# Designing a minibinder for a VOC domain-containing protein

The target is a VOC domain-containing protein.

Target sequence: MTKPSFSHLLQIFPCPDLHVTADFYRKIGFQAIPYLQSTEPHICLYRDNIELVLTQSVLERFFPNRLQYGYGYDAYFITEKQAAMQQELVDAGITIVRPLMTTDYGNKEFVFEDIDGRWIAVGNKLS

Starting binder sequence: GLRVYISKKGRIFVYLYKRERDRRGRLVDVEDSVGNAPAPEALSPDFLKSAIEKAEELVKEGFDPEEAKRKLREKIEEELRKS

Modelled complex:
């Protein structure tokens, strides 16, 4: 019998407004596929190897991890091309809340803020 | 085709959708934004013109901009009546 294994992780982002959030991620190259007729309405977002699922929150506000728990990003996108990616996002008008730097835990990363206030880190570990 | 949604805050969103195959070969609707605006602006001639011009850029052939504009106005009005 083949041992079962996980293959992928995807991130679920609750949103105050699905269409506002989807349009934000389209600006940074995500393709959007809606499933609004589902019993659990959602929009799937795809770019490169990243998959996100947007869900409609019943709440007016979203509290990202940093604000809700005092610490943390809401996601970490992995790339070896952080500088080029930062420039791409800047060219698209995205707010960079922490410019590219090496963190005290050894990652070379930058952080952008999405339309719902999420801090998304983009980077890699130093070898 | 064109789809119209109204957000929780009353903003009209307009998308062009196309049936495409995803990376796993499944037939899915991919949506591209052609515009969004508050409800009064979404029925304005400037918004309708802009949205249809964007939709025309995304569609390679078989697009009738005057028919599409007429249908878009109707879809926006219908969504506003439901809200």
């Amino acid at each position: 019998m083949t041992k079962p294994s996980f293959s992928h992780l995807l991130q679920i982002f609750p949103c105050p407004d699905l269409h506002v959030t989807a349009d934000f991620y389209r600006k940074i190259g995500f393709q959007a596929i809606p499933y609004l007729q589902s019993t659990e309405p959602h929009i799937c977002l795809y770019r490169d190897n990243i998959e996100l699922v947007l869900t409609q929150s019943v709440l007016e506000r979203f509290f990202p991890n940093r604000l809700q728990y005092g610490y943390g990003y809401d996601a970490y996108f992995i790339t070896e091309k952080q500088a080029a990616m930062q420039q791409e996002l800047v060219d698209a008008g995205i707010t960079i809340v922490r410019p590219l730097m090496t963190t005290d835990y050894g990652n070379k990363e930058f952080v952008f803020e999405d339309i719902d206030g999420r801090w998304i880190a983009v980077g890699n570990k130093l070898s | 085709g064109l789809r119209v949604y109204i957000s929780k805050k009353g903003r009209i969103f307009v998308y062009l959708y196309k049936r495409e195959r995803d990376r796993r070969g499944r037939l899915v609707d991919v949506e591209d934004s052609v515009g969004n605006a508050p409800a009064p602006e979404a029925l304005s001639p400037d918004f309708l013109k802009s949205a249809i011009e964007k939709a025309e850029e995304l569609v390679k052939e078989g697009f009738d901009p005057e028919e599409a504009k007429r249908k878009l106005r109707e879809k926006i009005e219908e969504e506003l009546r439901k809200s």

Every structure and binding effect described here is computed, not measured.

## The binder's loop and neighboring strands

The binder's loop residue Arg24 has no lasting contact with the target. Might the R24Y variant be expected to bind more poorly?

No; it is predicted to bind better and is carried forward. Tyr24 hydrogen-bonds to target Glu51, and binder Arg23 now rests against target Tyr46. Either contact, or a better-seated loop, could account for the gain.

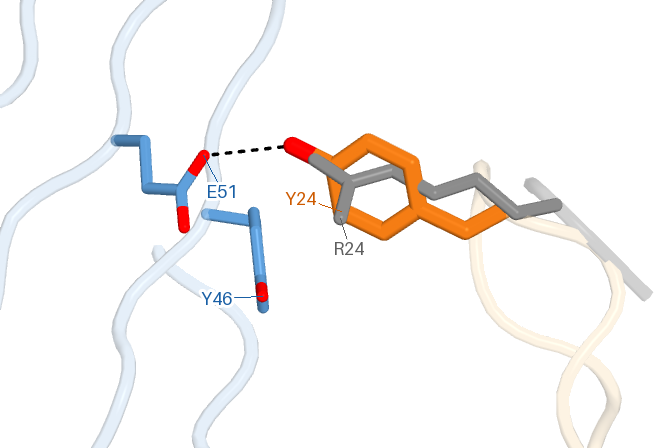
R24Y near target Tyr46 and Glu51, with the old side chain gray, the new one orange and target residues blue. Here and below, any dashes link polar atoms that lie close in one sampled model; a bond that most other predictions lack is treated as absent in the text.

Binder Phe13 lies against target His19, Val20 and Asp23, while Tyr24 bonds to target Glu51 and Asp32 grazes target Arg26. Does F13Y/Y24N/D32K raise, lower or preserve predicted binding?

It lowers it sharply, and no reliable complex emerges. Lys32 may repel target Arg26, but the three mutations cannot be judged separately.

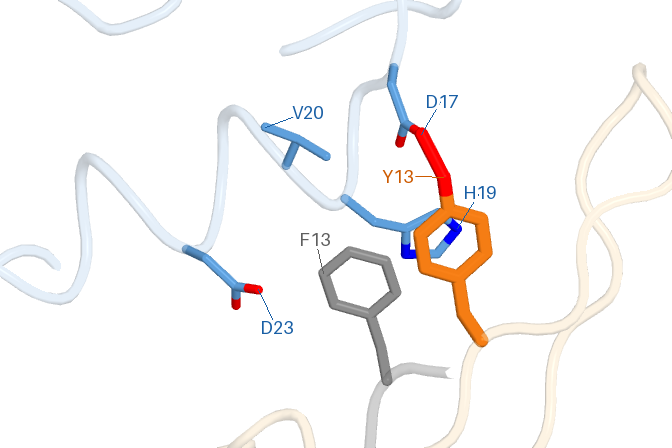
F13Y with target Asp17, His19, Val20 and Asp23.

Ser33, on the binder's third strand, brushes target Asp23 and Arg26. S33P: keep or toss?

Toss; predicted binding is far worse, and the binder's placement becomes uncertain. Proline lacks a backbone NH and may distort the strand.

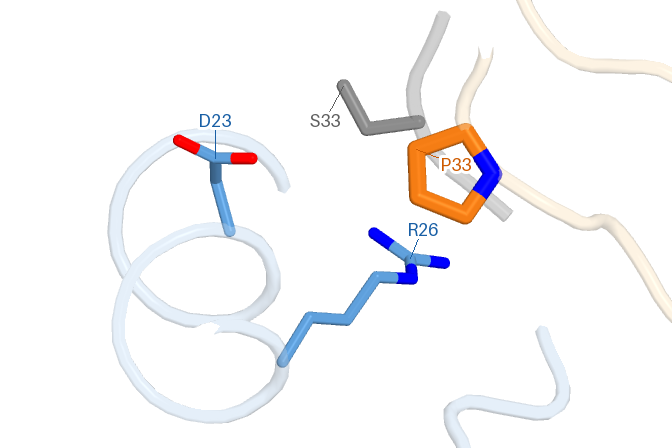
S33P with target Asp23 and Arg26.

True or false: S33E, at that same lightly touching serine, changes predicted binding very little relative to the best design so far.

False; predicted binding deteriorates greatly, again without a dependable pose. Glutamate may be too long for the space, or be repelled by target Asp23.

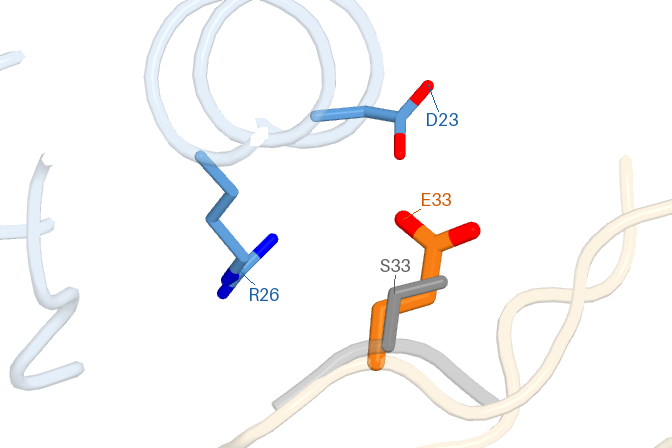
S33E with target Asp23 and Arg26.

Binder Val28, on the same strand, leans on target Ile33. Would V28S make a stronger or weaker candidate?

Neither; it is predicted to be about equivalent, and Val28 stays. Ser28 still meets target Ile33 and adds a hydrogen bond to target Tyr35, perhaps offsetting the loss of nonpolar surface.

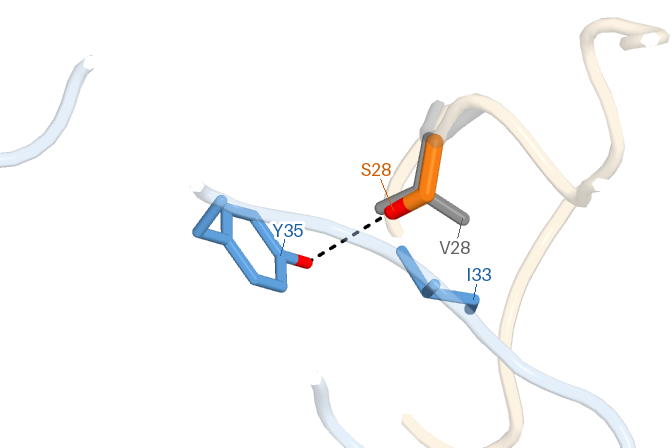
V28S with target Ile33 and Tyr35.

## Around the target's helix

Tyr5, on the binder's first strand, sits against target His19 and Leu36. Might Y5S be expected to bind more poorly?

Yes, much poorer binding is expected, with no convincing bound arrangement. Serine is probably too short to span those residues as the ring does.

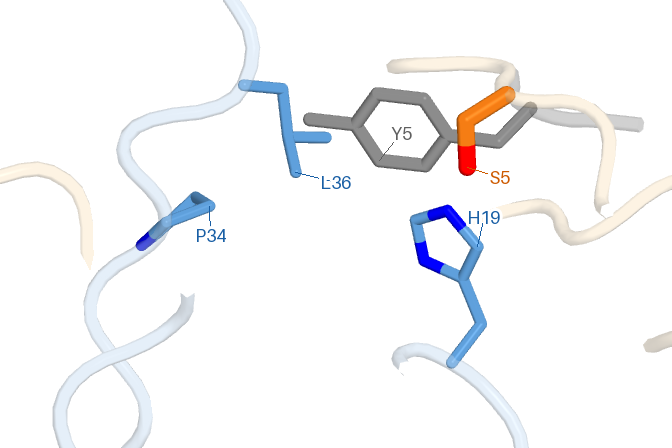
Y5S with target His19, Pro34 and Leu36.

Nearby, binder Ser7 only just reaches target Asp17. Does S7N raise, lower or preserve predicted binding?

It raises it, and this variant becomes the best design so far. Asn7 presses against Asp17 and hydrogen-bonds to it, suggesting that the longer side chain brings a donor within reach of the carboxylate.

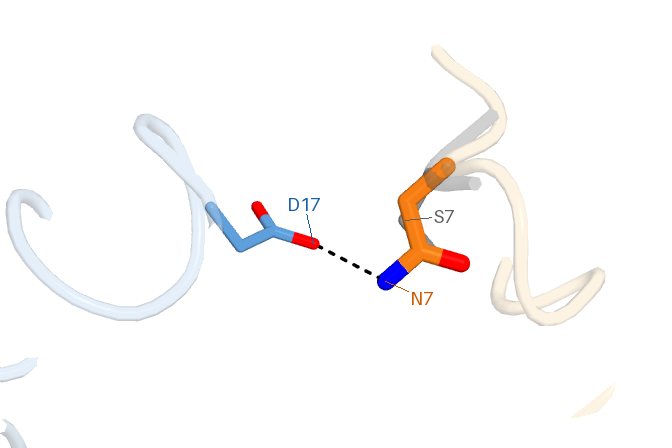
S7N with target Asp17.

Phe13, on the binder's second strand, covers His19, Val20 and Asp23 of the target's helix. F13T: keep or toss?

Toss; modelled binding worsens greatly. Thr13 merely skims Asp23, and binder Asn7 loses its packing against target Asp17. The helix surface seems to need a broad nonpolar partner.

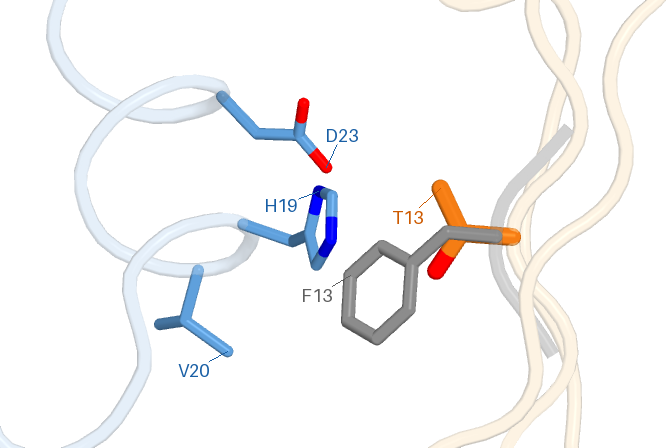
F13T with target His19, Val20 and Asp23.

Binder Asp29 lightly touches target Ala32, Ile33 and Pro34, binder Asn36 hydrogen-bonds to target Asp23, and binder Glu61 makes no persistent contact. True or false: D29N/N36S/E61K changes predicted binding very little.

False; predicted binding improves, and all three mutations are carried forward. Asn29 keeps the same light contacts, Ser36 gives up the hydrogen bond, and Lys61 stays off the interface. Binder Asp32, however, gains a salt bridge with target Arg26. That bridge or the binder's more positive charge may help, though no single mutation can be credited.

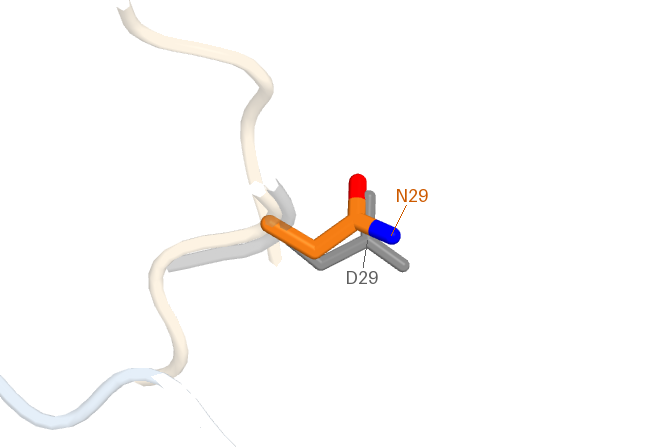
D29N, with no target residue close enough to draw.

Binder Phe13 now covers target His19 and Val20, Tyr24 bonds to target Glu51, and Asp32 pairs with target Arg26. Would F13N/Y24F/D32P make a stronger or weaker candidate?

Far weaker, the prediction suggests, and it has no trustworthy pose. Losing the ring at 13, the hydroxyl at 24 or the charge at 32 could contribute, as could putting proline in a strand.

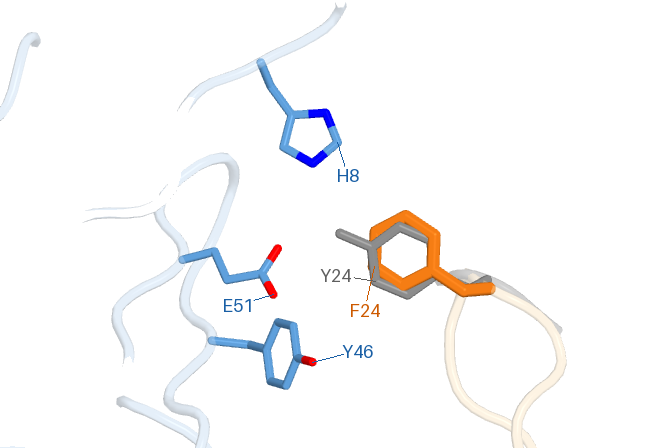
Y24F with target His8, Tyr46 and Glu51.

## The binder's helices beside the interface

Pro40, in the binder's first helix, has no regular target contact. Might P40S be expected to bind more poorly?

No; predicted binding is similar, and Pro40 stays. Ser40 does not engage the target either, which probably explains the indifference.

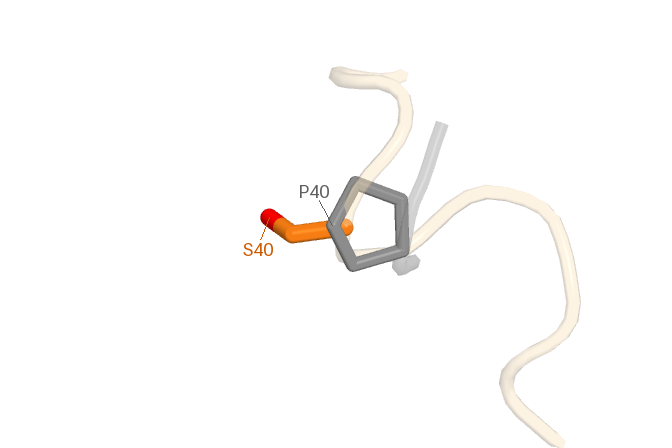
P40S, with no target residue near enough to show.

Lys71, in the binder's third helix, also lacks a stable target partner. Does K71N raise, lower or preserve predicted binding?

It roughly preserves it, and the mutation is not adopted. Asn71 likewise makes no lasting contact, so this charge appears unimportant to the interface.

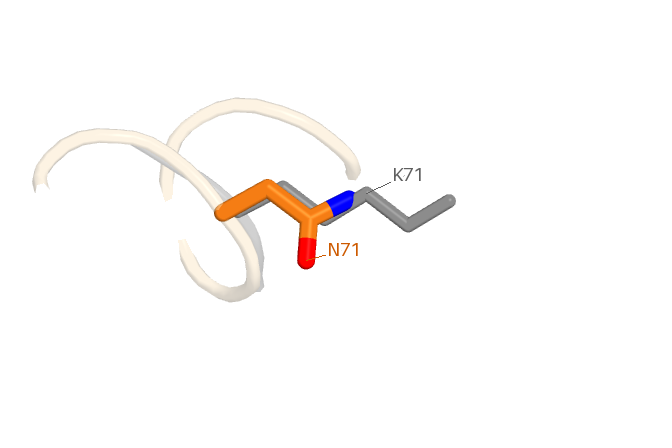
K71N, with no target residue within drawing range.

## The strand pairing and its polar surroundings

Binder Tyr24 bonds to target Glu51, Asn29 skims target Ala32 through Pro34, and Ser33 brushes target Asp23 and Arg26. Y24H/N29Y/S33N: keep or toss?

Toss; computed binding is much worse. His24 has no stable contact, while Tyr29 and Asn33 still touch only lightly. Binder Arg23 trades a hydrogen bond to the backbone of target Asp48 for a salt bridge with target Glu51, and binder Tyr15 gains packing against target His19. The bridge from binder Asp32 to target Arg26 disappears, a plausible cost that cannot be assigned to one mutation.

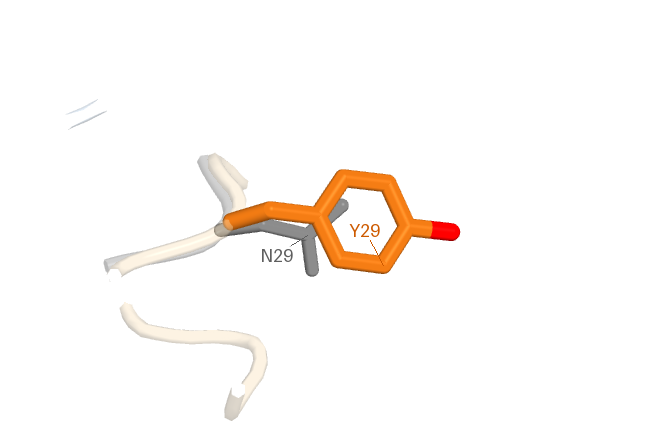
N29Y, with no target residue close enough to draw.

Binder Tyr15 hydrogen-bonds to target His19 and Asp23 and lies against Asp23 and Arg26. Binder Tyr24 and Asp32 hold target Glu51 and Arg26, respectively. True or false: Y15N/Y24F/D32A changes predicted binding very little.

False; predicted binding deteriorates severely, leaving no well-defined complex. Removing several polar contacts and a central ring together is probably more than the interface tolerates.

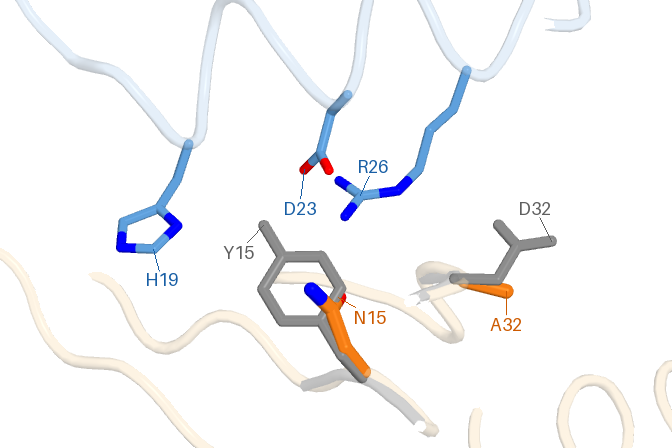
Y15N and D32A, laid onto the earlier design's pose, with target His19, Asp23 and Arg26.

Binder Asp32 forms the salt bridge with target Arg26. Would D32W alone make a stronger or weaker candidate?

Much weaker, by prediction. Trp32 makes only glancing contact with target Arg26 and Phe30, so bulk appears to be a poor substitute for the charge pair.

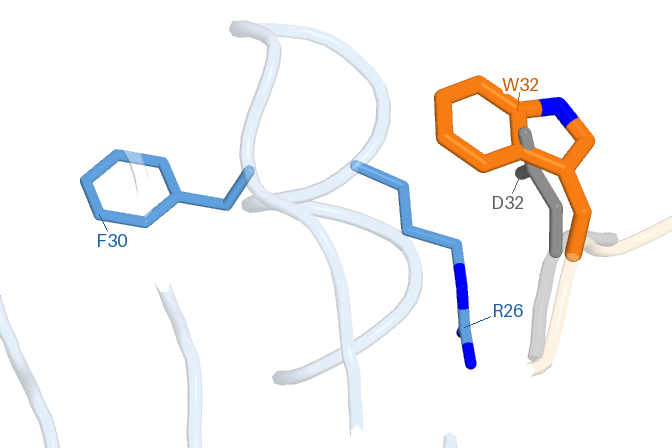
D32W with target Arg26 and Phe30.

Binder Tyr24 hydrogen-bonds to target Glu51. Might Y24K be expected to bind more poorly?

No; similar binding is expected, though Tyr24 is retained. Lys24 has no lasting target contact, so the hydrogen bond seems dispensable. The earlier gain from R24Y may owe something to removing arginine, but the contacts do not explain why lysine should differ.

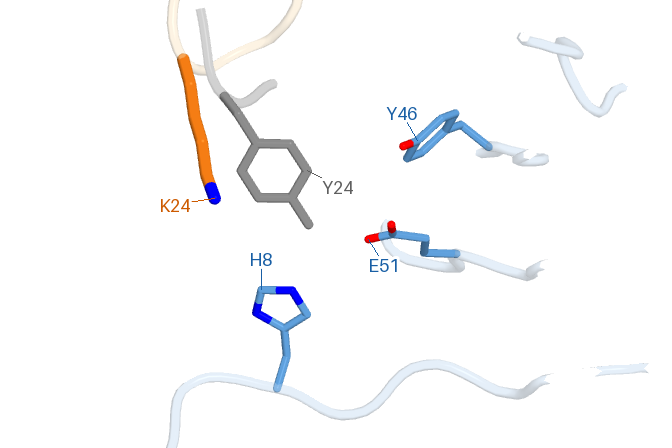
Y24K with target His8, Tyr46 and Glu51.

Binder Asn7 bonds to target Asp17, Asp32 pairs with target Arg26, and Ser33 grazes target Asp23 and Arg26. Does N7R/D32W/S33H raise, lower or preserve predicted binding?

It lowers it greatly, and the binder cannot be placed reliably. D32W is already damaging alone, so this says little about the other two mutations.

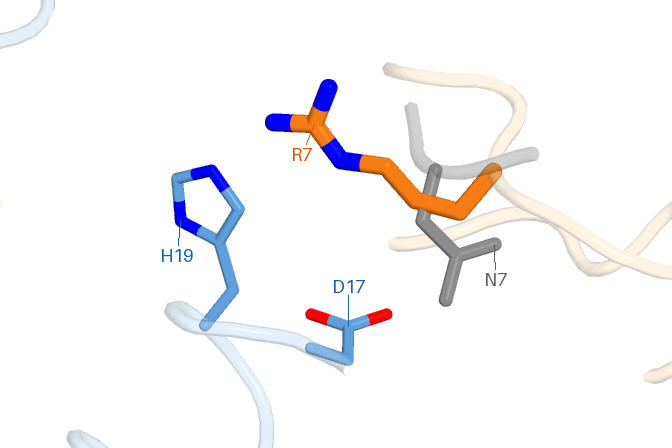
N7R with target Asp17 and His19.

Binder Val30 nestles against Gln31 and Ile33 on a target strand. V30Q: keep or toss?

Toss; predicted binding falls steeply. Gln30 only skims target Gln31, Ala32 and Ile33, and binder Asp32 loses its salt bridge. Compact, branched valine probably both fits this surface and steadies the binder's strand.

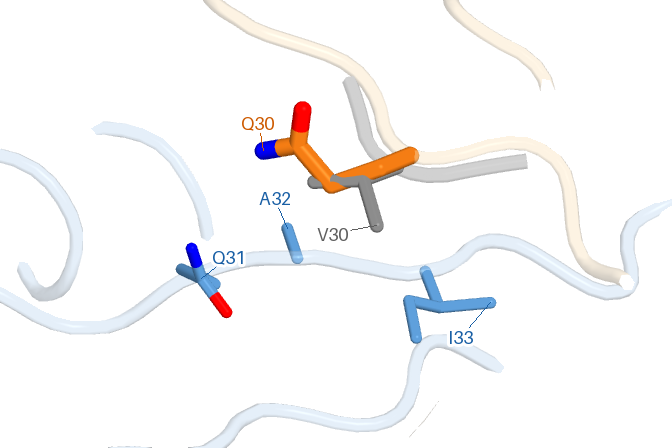
V30Q with target Gln31, Ala32 and Ile33.

Binder Glu31 uses its backbone to hydrogen-bond with target Arg26 and the backbone of target Ala32, and it rests on target Pro34. True or false: E31L changes predicted binding very little.

False; predicted binding is far poorer. Leu31 keeps the backbone pairing and contacts Ala32 and Pro34, but loses the bond to Arg26. Binder Tyr15 and Tyr17 gain packing against target His19 and Pro34, respectively, yet Tyr15 loses its hold on target Asp23 and Arg26. Leucine may shift the sheet away from that part of the helix.

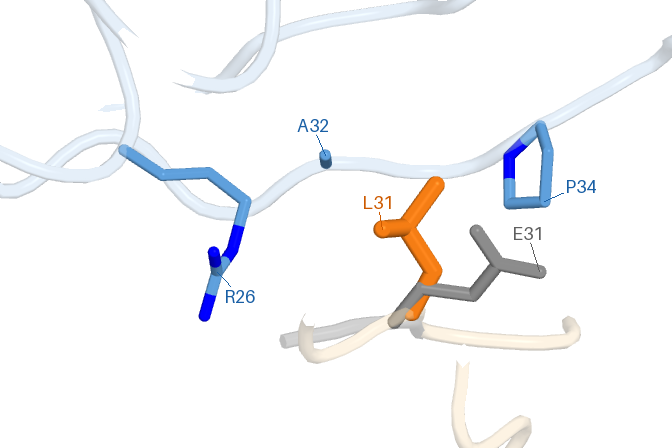
E31L with target Arg26, Ala32 and Pro34.

## The interface as a whole

The best design overall carries S7N/R24Y/D29N/N36S/E61K. It is predicted to bind far better than the starting design, with a confidently modelled interface.

Final sequence: GLRVYINKKGRIFVYLYKRERDRYGRLVNVEDSVGSAPAPEALSPDFLKSAIEKAEELVKKGFDPEEAKRKLREKIEEELRKS

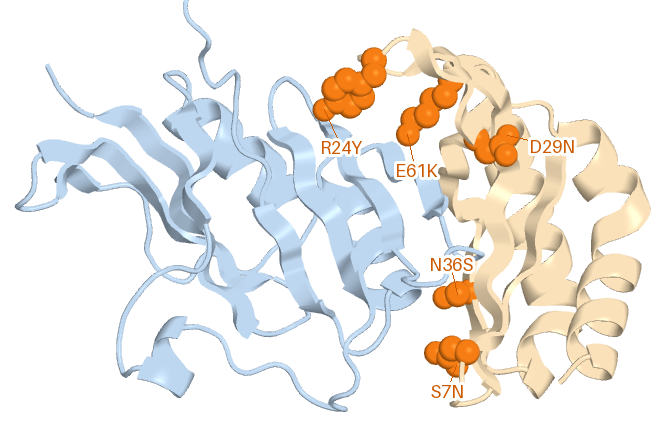
The final complex, with the target pale blue, the binder pale orange and side chains that differ from the start as orange spheres.

The predictions favor a binder sheet that presents aromatic rings, Tyr5, Phe13 and Tyr15, to the target's helix, although Tyr15 is only ever mutated alongside other residues. Against the target's strand, they favor compact, nonpolar Val30 and the backbone pairing of Glu31, whose side chain also matters. At the polar edges, they favor a hydrogen-bond donor, Asn7, for target Asp17 and a negative charge, Asp32, for target Arg26.

Other binder positions are more forgiving: 24 accepts tyrosine or lysine, 28 accepts valine or serine, and 40 and 71 tolerate the mutations tried. The predictions argue against small polar residues at 5 or 13, glutamine at 30, leucine at 31, tryptophan at 32, and proline or glutamate in place of the small Ser33.